# Side-chain substitutions at an antibody interface with a HicB-like antitoxin

The target was a HicB-like antitoxin of toxin-antitoxin system domain-containing protein.

Target sequence: MRFTAVITKEGKWYIAHCVELGVVSQGRTIEEAQANLKEAVELYIESFGREDLPESSCEVILYPFEVAI

Starting antibody Fv, numbered sequentially along each chain: VH: QVQLKESGPGLVAPSQSLSITCTVSGFSLSDYSMNWVRQPPEKGLEWLGMILSSGFTTYNSALKSRLSITKDNSKSQVFLKMNSLQTDDTARYYCAMYTGGGTLDYWGQGTLVTVSA VL: NIMMTQSPSSLAVSAGEKVTMSCKSSQSLGKKDSLSSNIAWYQQKPGQSPKLLIYWASDRYSGVPDRFTGSGSGTDFTLTINSVQTEDLAVYYCHQTLFPYTFGGGTKLEIK

Structure prediction before any mutation:
Amino acid sequence: MRFTAVITKEGKWYIAHCVELGVVSQGRTIEEAQANLKEAVELYIESFGREDLPESSCEVILYPFEVAI
Amino acid sequence: QVQLKESGPGLVAPSQSLSITCTVSGFSLSDYSMNWVRQPPEKGLEWLGMILSSGFTTYNSALKSRLSITKDNSKSQVFLKMNSLQTDDTARYYCAMYTGGGTLDYWGQGTLVTVSA
Amino acid sequence: NIMMTQSPSSLAVSAGEKVTMSCKSSQSLGKKDSLSSNIAWYQQKPGQSPKLLIYWASDRYSGVPDRFTGSGSGTDFTLTINSVQTEDLAVYYCHQTLFPYTFGGGTKLEIK
Repeated sequence: MRFTAVITKEGKWYIAHCVELGVVSQGRTIEEAQANLKEAVELYIESFGREDLPESSCEVILYPFEVAI
Repeated sequence: QVQLKESGPGLVAPSQSLSITCTVSGFSLSDYSMNWVRQPPEKGLEWLGMILSSGFTTYNSALKSRLSITKDNSKSQVFLKMNSLQTDDTARYYCAMYTGGGTLDYWGQGTLVTVSA
Repeated sequence: NIMMTQSPSSLAVSAGEKVTMSCKSSQSLGKKDSLSSNIAWYQQKPGQSPKLLIYWASDRYSGVPDRFTGSGSGTDFTLTINSVQTEDLAVYYCHQTLFPYTFGGGTKLEIK
């Protein structure tokens, strides 16, 4: 099943959150933050089971755009 | 110098709502996450939830139906609201900040909230 | 949720003695061959807010005396105070940062 991570830099750390489940993790690199988030999501699913998962397979697209301000 | 200070109502009747404000200085809320932690008298620490620099919120699953964390970056304030208080919600409520990595570097002094008729 | 079990719940020692306390997680807090463990240790002195001592299992936070040592990996973690001082009277908490964040029940250290 596919999940989406949003990663934001906070100071020297990267904070990752799972858009679909609201799970949060962190790391000193993007790669570490992503790996920790995957592990946390796997644990979350084991704890709460499949019933709490979103319905299958909406594709999430993060599309940056600019406006003048 | 990073400073955090909680301000709350002190005494709340059962079934009412709690509102606590954390006022911060020495950093920008647009750059760092904020956490809420509580400690009942003579007991251990319980994480309540957090608000990320982006505004994303996540909560302790056992409490999330009763919790709301919001913030106002321009006022340097983070807010905790908890509904349907019971006597076992009596605790010292802390806001706490980390510079990343999930470890809480800075804590406020905490504010005591007593839930009693 | 990941359960954090601290032991002992309390202990008393004389100043200058070595103290070791344990924190065990119900699941691994990070892969052994990868980055770092997702655990921190806090000291809470009577009447005070908690204070960060150790992060990532073994890294001392700024200003923490070198008598405080964190160790462990996977599910088993230890905080050691090599020569306890009278100002070390506190409750010590472990905190896992994988998700959701949970704290251990604490170890109360008393000085005889």

All structures were predicted, and every judgement of binding was computed from their interfaces rather than measured.

## The light-chain loops and the helical face

The first mutant, light-chain S36->Y and W56->F, scored level with the starting design, which remained the template, the running best on which mutants were built. Y36 formed a hydrogen bond to target E32, while F56 kept the tryptophan's packing against target W13 but not R28. Gain and loss may have cancelled.

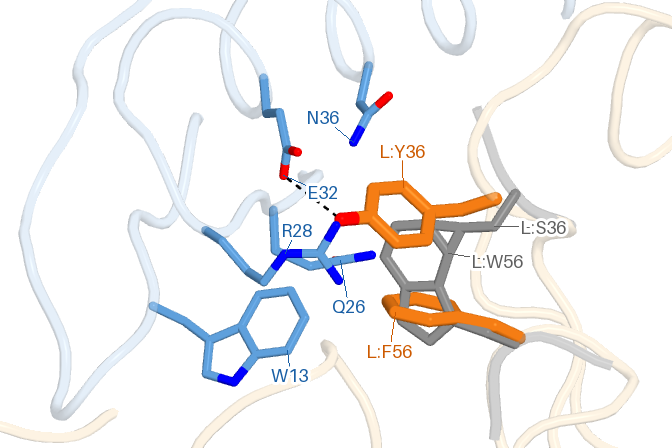
Light-chain W56->F and S36->Y near target W13, R28 and E32, with the old binder laid onto the new pose (old side chains gray, new ones orange, target residues blue). These views use one predicted model apiece and draw its polar contacts as dashes; a bond that most other predictions lack is treated as absent in the text.

Predicted affinity decreased with heavy-chain Y98->L and light-chain L35->K, F99->N and Y101->P. P101 gave up a hydrogen bond to target Q26, K35 left target E32, and heavy-chain L98 only grazed target I15. A new hydrogen bond from N99 to the target G22 backbone apparently did not compensate.

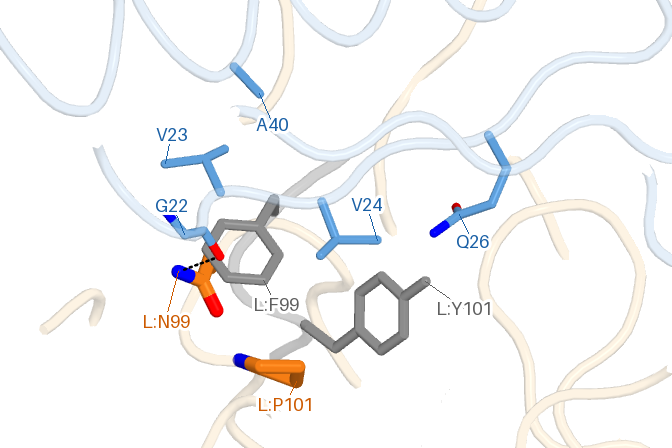
Light-chain F99->N and Y101->P beside target G22, V23 and Q26.

Heavy-chain L52->M with light-chain N38->R scored above the template and replaced it. Where the asparagine had hardly reached the target, the longer, positively charged arginine formed a salt bridge with target E39 and a hydrogen bond to the N36 backbone. M52 retained target H17 and V24 but lost I15. The arginine therefore seemed the likelier contributor, although it was not tested alone.

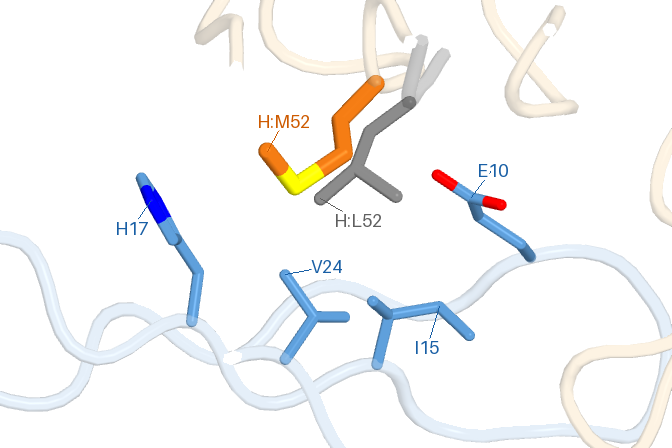
Heavy-chain L52->M among target I15, H17 and V24.

Combining heavy-chain D31->V with light-chain F99->L decreased predicted affinity sharply. The phenylalanine had lain against target V23, L43, Y44 and F48, whereas leucine reached only V23 and V24, suggesting that this hydrophobic patch suited a larger, aromatic side chain. V31 also set a nonpolar group against the charged target E10.

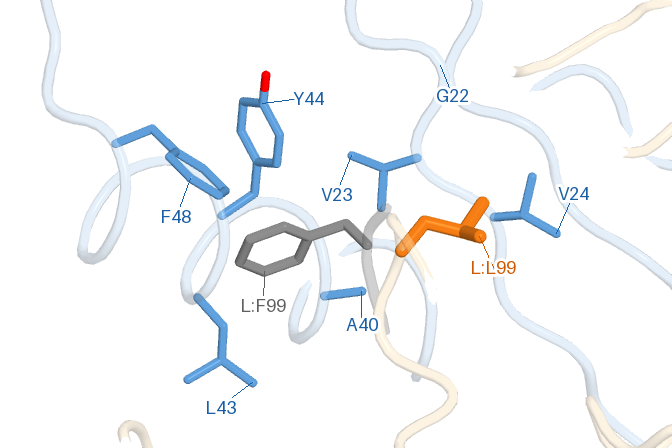
Light-chain F99->L with target V23, V24, L43, Y44 and F48.

The mutant carrying heavy-chain T57->L, G100->R and G101->V with light-chain R38->D scored far below the template. It could not be placed reliably on the target, so its contacts were unknown. Aspartate would be expected to repel target E39, and bulky replacements for the glycines may have crowded target W13.

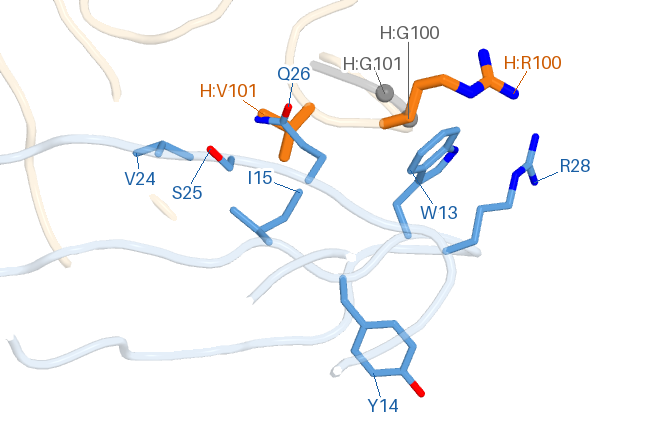
Heavy-chain G100->R and G101->V near target W13 and Q26, with the mutant laid onto the earlier design's pose.

## The heavy-chain loops around target E10

Heavy-chain S33->G, S53->D, T58->V and T99->V together produced a large decrease in predicted affinity. Again, no dependable binding geometry emerged. In the template, both serines had hydrogen-bonded to target E10, and T58 to the target G22 backbone. Removing these hydroxyls and placing a negative charge beside the glutamate plausibly disrupted that network.

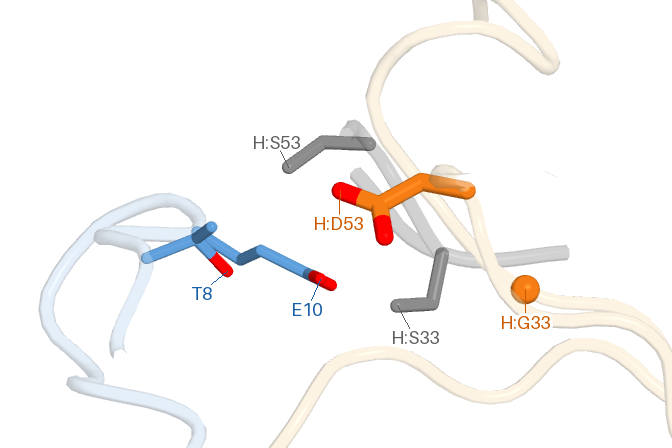
Heavy-chain S33->G and S53->D near target T8 and E10.

With heavy-chain S33->T, S54->D and T99->G and light-chain P100->D, predicted affinity increased, and all four substitutions entered the template. T33, still bearing a hydroxyl, preserved the hydrogen bonds to target E10, and D54 lay loosely by target V6, T8 and H17. Neither G99 nor D100 made a lasting contact, but the heavy-chain G102 backbone gained a hydrogen bond to target Q26. The benefit may thus have come partly from altered loop shape.

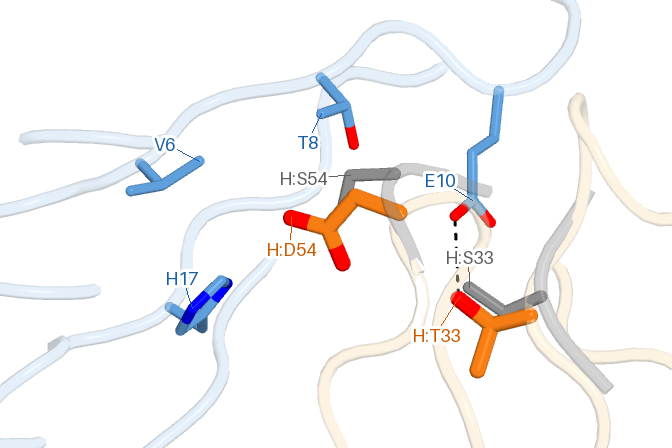
Heavy-chain S33->T and S54->D with target V6, T8, E10 and H17.

## The surfaces around target L43 and G11

Light-chain S28->M and L98->G scored below the template. Position 28 only brushed target L43 with either side chain. L98, however, had packed against target A40 and L43, and glycine had no side chain to cover that nonpolar surface, which probably explained the decrease.

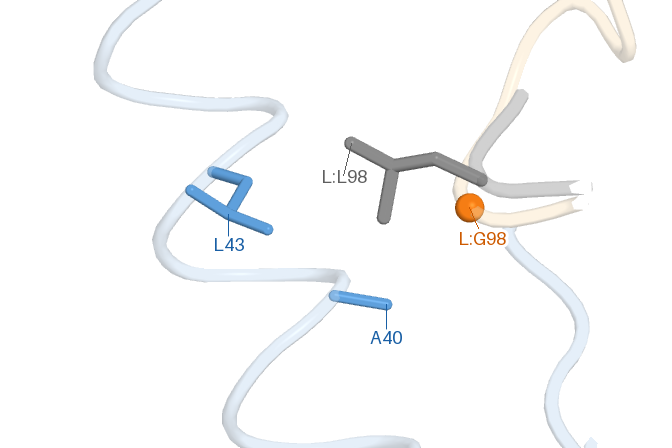
Light-chain L98->G opposite target A40 and L43.

Light-chain Q27->F and S28->T left predicted affinity about the same and were not retained. F27 exchanged a hydrogen bond to target S47 for packing against L43, E46 and S47, seemingly an even trade. T28 stayed at the margin of the interface.

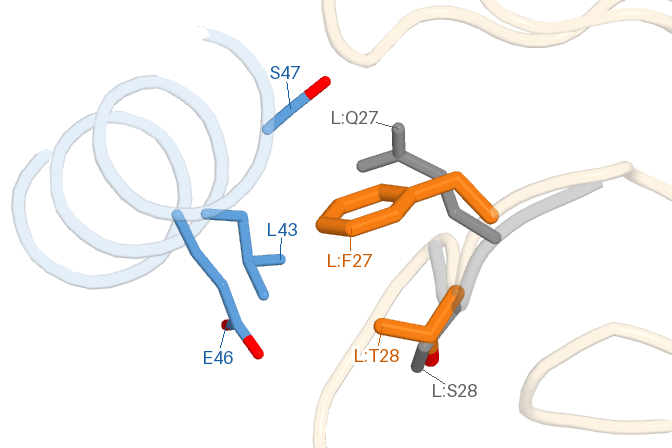
Light-chain Q27->F and S28->T alongside target L43, E46 and S47.

The pairing of heavy-chain Y32->H with light-chain Y55->L scored close to the template, which was kept. H32 largely gave up the tyrosine's packing against target E10 and G11, and L55 lost touch with target W13. Neither tyrosine contact appeared essential.

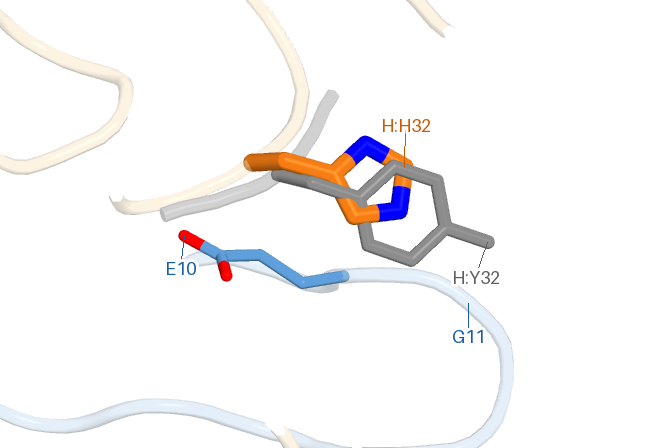
Heavy-chain Y32->H near target E10 and G11.

Heavy-chain Y32->F with light-chain S28->N made no appreciable difference to predicted affinity, and the template stood. F32 rested against target E10 and G11 as tyrosine had, implying that the hydroxyl was dispensable, while N28 still only skimmed target L43.

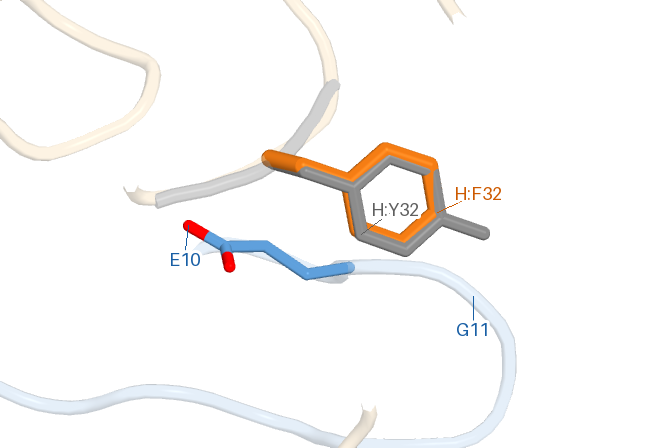
Heavy-chain Y32->F beside target E10 and G11.

## CDR-H2 and the target's strands

Heavy-chain M52->L and Y98->S increased predicted affinity, and this mutant became the template. The restored leucine covered target I15, H17 and V24, as methionine had in the preceding template. S98 surrendered the tyrosine's packing against target I15 and Q26 and its hydrogen bond to Q26, while heavy-chain M50 gained contact with target V24. These contacts did not readily explain the increase.

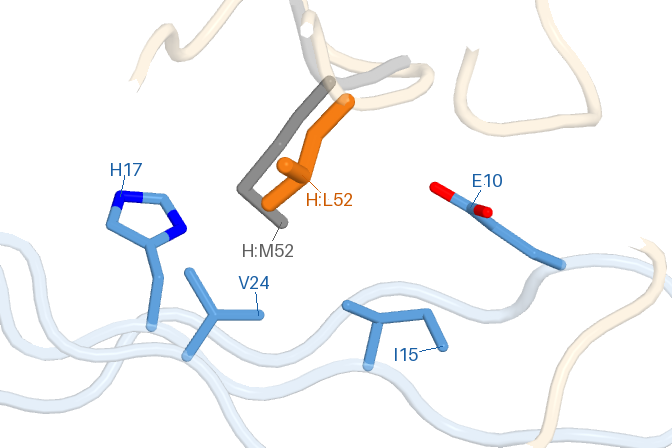
Heavy-chain M52->L with target I15, H17 and V24.

A mutant combining heavy-chain S53->Y and F56->I with light-chain R38->N and F99->L scored far below the template. Y53 lost the hydrogen bonds to target E10, N38 the salt bridge to E39, I56 the contact with G22, and L99 those with S47 and F48. The antibody also shifted on the target, and no single loss could be held responsible.

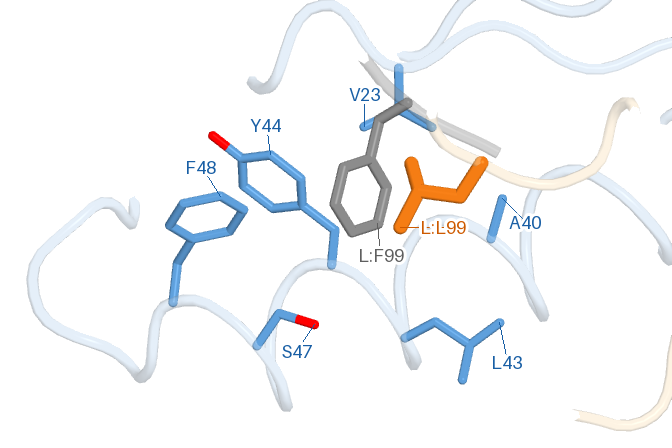
Light-chain F99->L among target L43, Y44, S47 and F48.

Predicted affinity held steady with heavy-chain F56->Y and light-chain L35->F, so neither was carried forward. Y56 preserved the ring's packing against target H17 and G22. F35 made no stable contact, but the leucine had by then been only loosely associated with target E32 and N36.

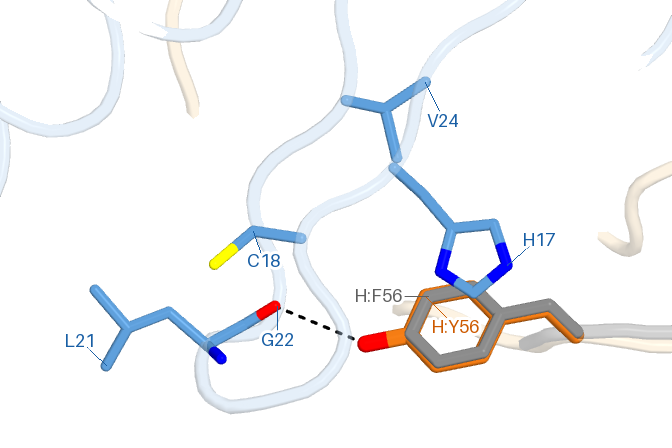
Heavy-chain F56->Y next to target H17 and G22.

Introducing heavy-chain L52->K and T58->Q with light-chain L35->N and R38->N greatly decreased predicted affinity. K52 added hydrogen bonds to target T8, H17 and the I15 backbone, and Q58 bonded to the backbone of target V24 instead of G22. However, N38 lost the salt bridge to target E39, and N35 was disengaged. The missing bridge, and the cost of placing lysine's charge against the hydrophobic target I15 and V24, may have outweighed the added bonds.

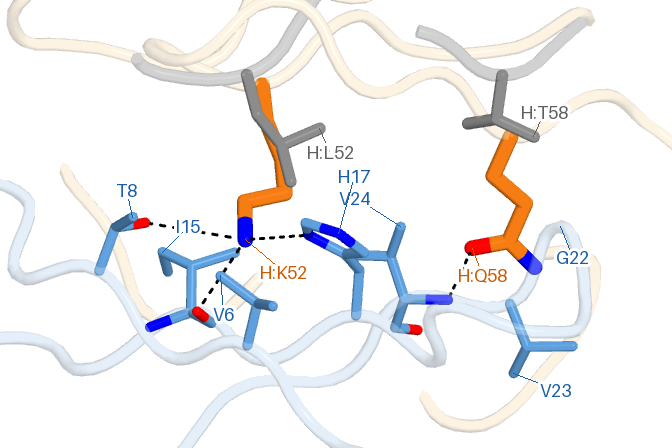
Heavy-chain L52->K and T58->Q with target T8, I15, H17, G22 and V24.

Heavy-chain F56->I with light-chain R38->S scored below the template. The short serine reached neither target N36 nor E39, and I56 kept target H17 but lost G22. This again pointed to a role for the arginine, although the missing aromatic ring could also have contributed.

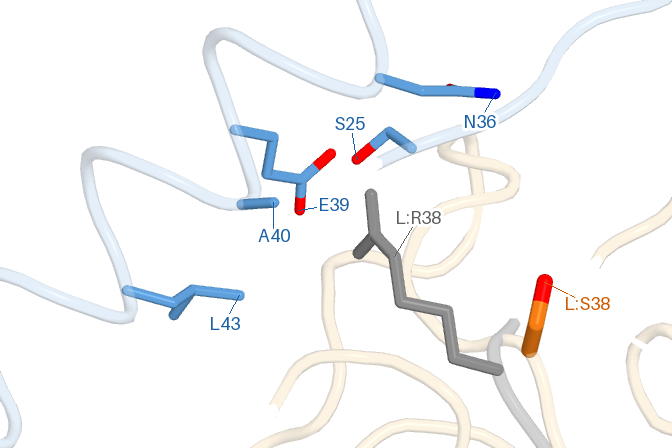
Light-chain R38->S facing target N36 and E39.

## CDR-H1 at target E10 and G11

Predicted affinity decreased steeply with heavy-chain T33->Y and T58->H. H58 maintained the hydrogen bond to the target G22 backbone, but Y33 kept only its backbone bond to target E10. Its ring settled on target I15, while heavy-chain L52 lost target I15 and V24 and heavy-chain M50 lost V24, suggesting that the tyrosine displaced its neighbours.

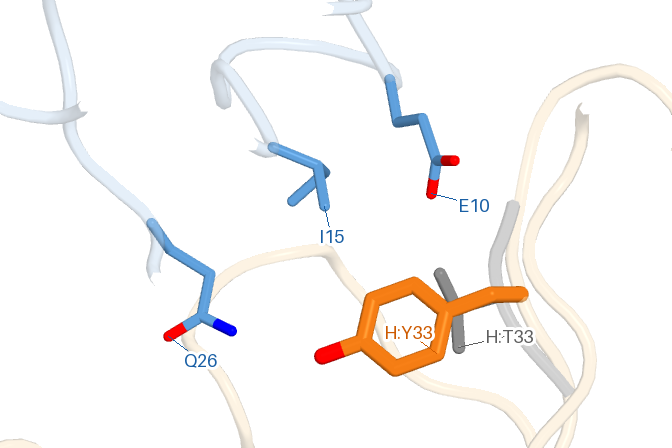
Heavy-chain T33->Y near target E10, I15 and Q26.

Heavy-chain Y32->T with light-chain L35->Y scored on a par with the template and was not adopted. T32 no longer rested on target G11, and Y35 found no persistent partner, consistent with both positions being peripheral.

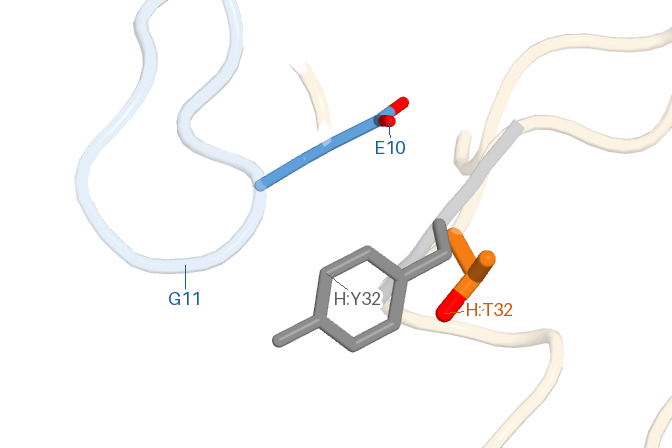
Heavy-chain Y32->T by target E10 and G11.

## The interface as a whole

The best design was the template established by heavy-chain M52->L and Y98->S. It scored far above the starting antibody, and its interface was predicted with confidence. Relative to the start, it carried heavy-chain S33->T, S54->D, Y98->S and T99->G and light-chain N38->R and P100->D.

Final sequence: VH: QVQLKESGPGLVAPSQSLSITCTVSGFSLSDYTMNWVRQPPEKGLEWLGMILSDGFTTYNSALKSRLSITKDNSKSQVFLKMNSLQTDDTARYYCAMSGGGGTLDYWGQGTLVTVSA VL: NIMMTQSPSSLAVSAGEKVTMSCKSSQSLGKKDSLSSRIAWYQQKPGQSPKLLIYWASDRYSGVPDRFTGSGSGTDFTLTINSVQTEDLAVYYCHQTLFDYTFGGGTKLEIK

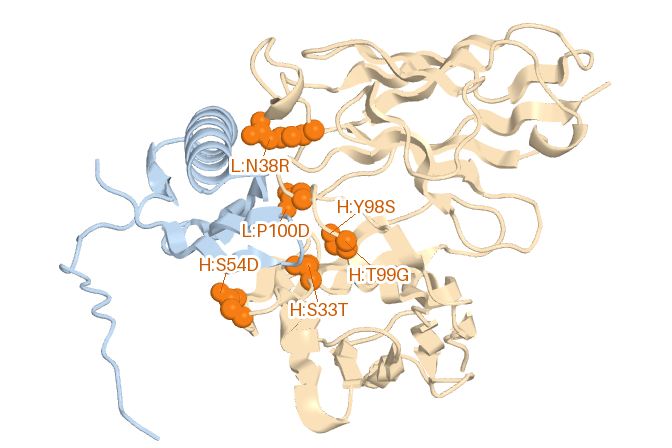
The final complex, with the target pale blue, the binder pale orange and side chains that differ from the start shown as orange spheres.

Because substitutions always came in groups, preferences at single positions remained inferences. On the target's strands, the predictions favored small hydroxyl-bearing residues at heavy-chain 33 and 53 to hydrogen-bond with target E10. They also favored leucine or methionine at heavy-chain 52 over target I15, H17 and V24, an aromatic ring at heavy-chain 56 against target H17 and G22, and threonine at heavy-chain 58 to bond with the G22 backbone.

On the helical face, the predictions favored arginine at light-chain 38 opposite target E39, leucine at light-chain 98 against target A40 and L43, and phenylalanine at light-chain 99 against target Y44 and F48. Heavy-chain 32 and light-chain 27, 28 and 35 tolerated variation.

The changes to avoid were those that accompanied decreases in predicted affinity: bulky or acidic replacements for the hydroxyl residues facing target E10, lysine at heavy-chain 52, smaller side chains at light-chain 98 and 99, and loss of the arginine at light-chain 38.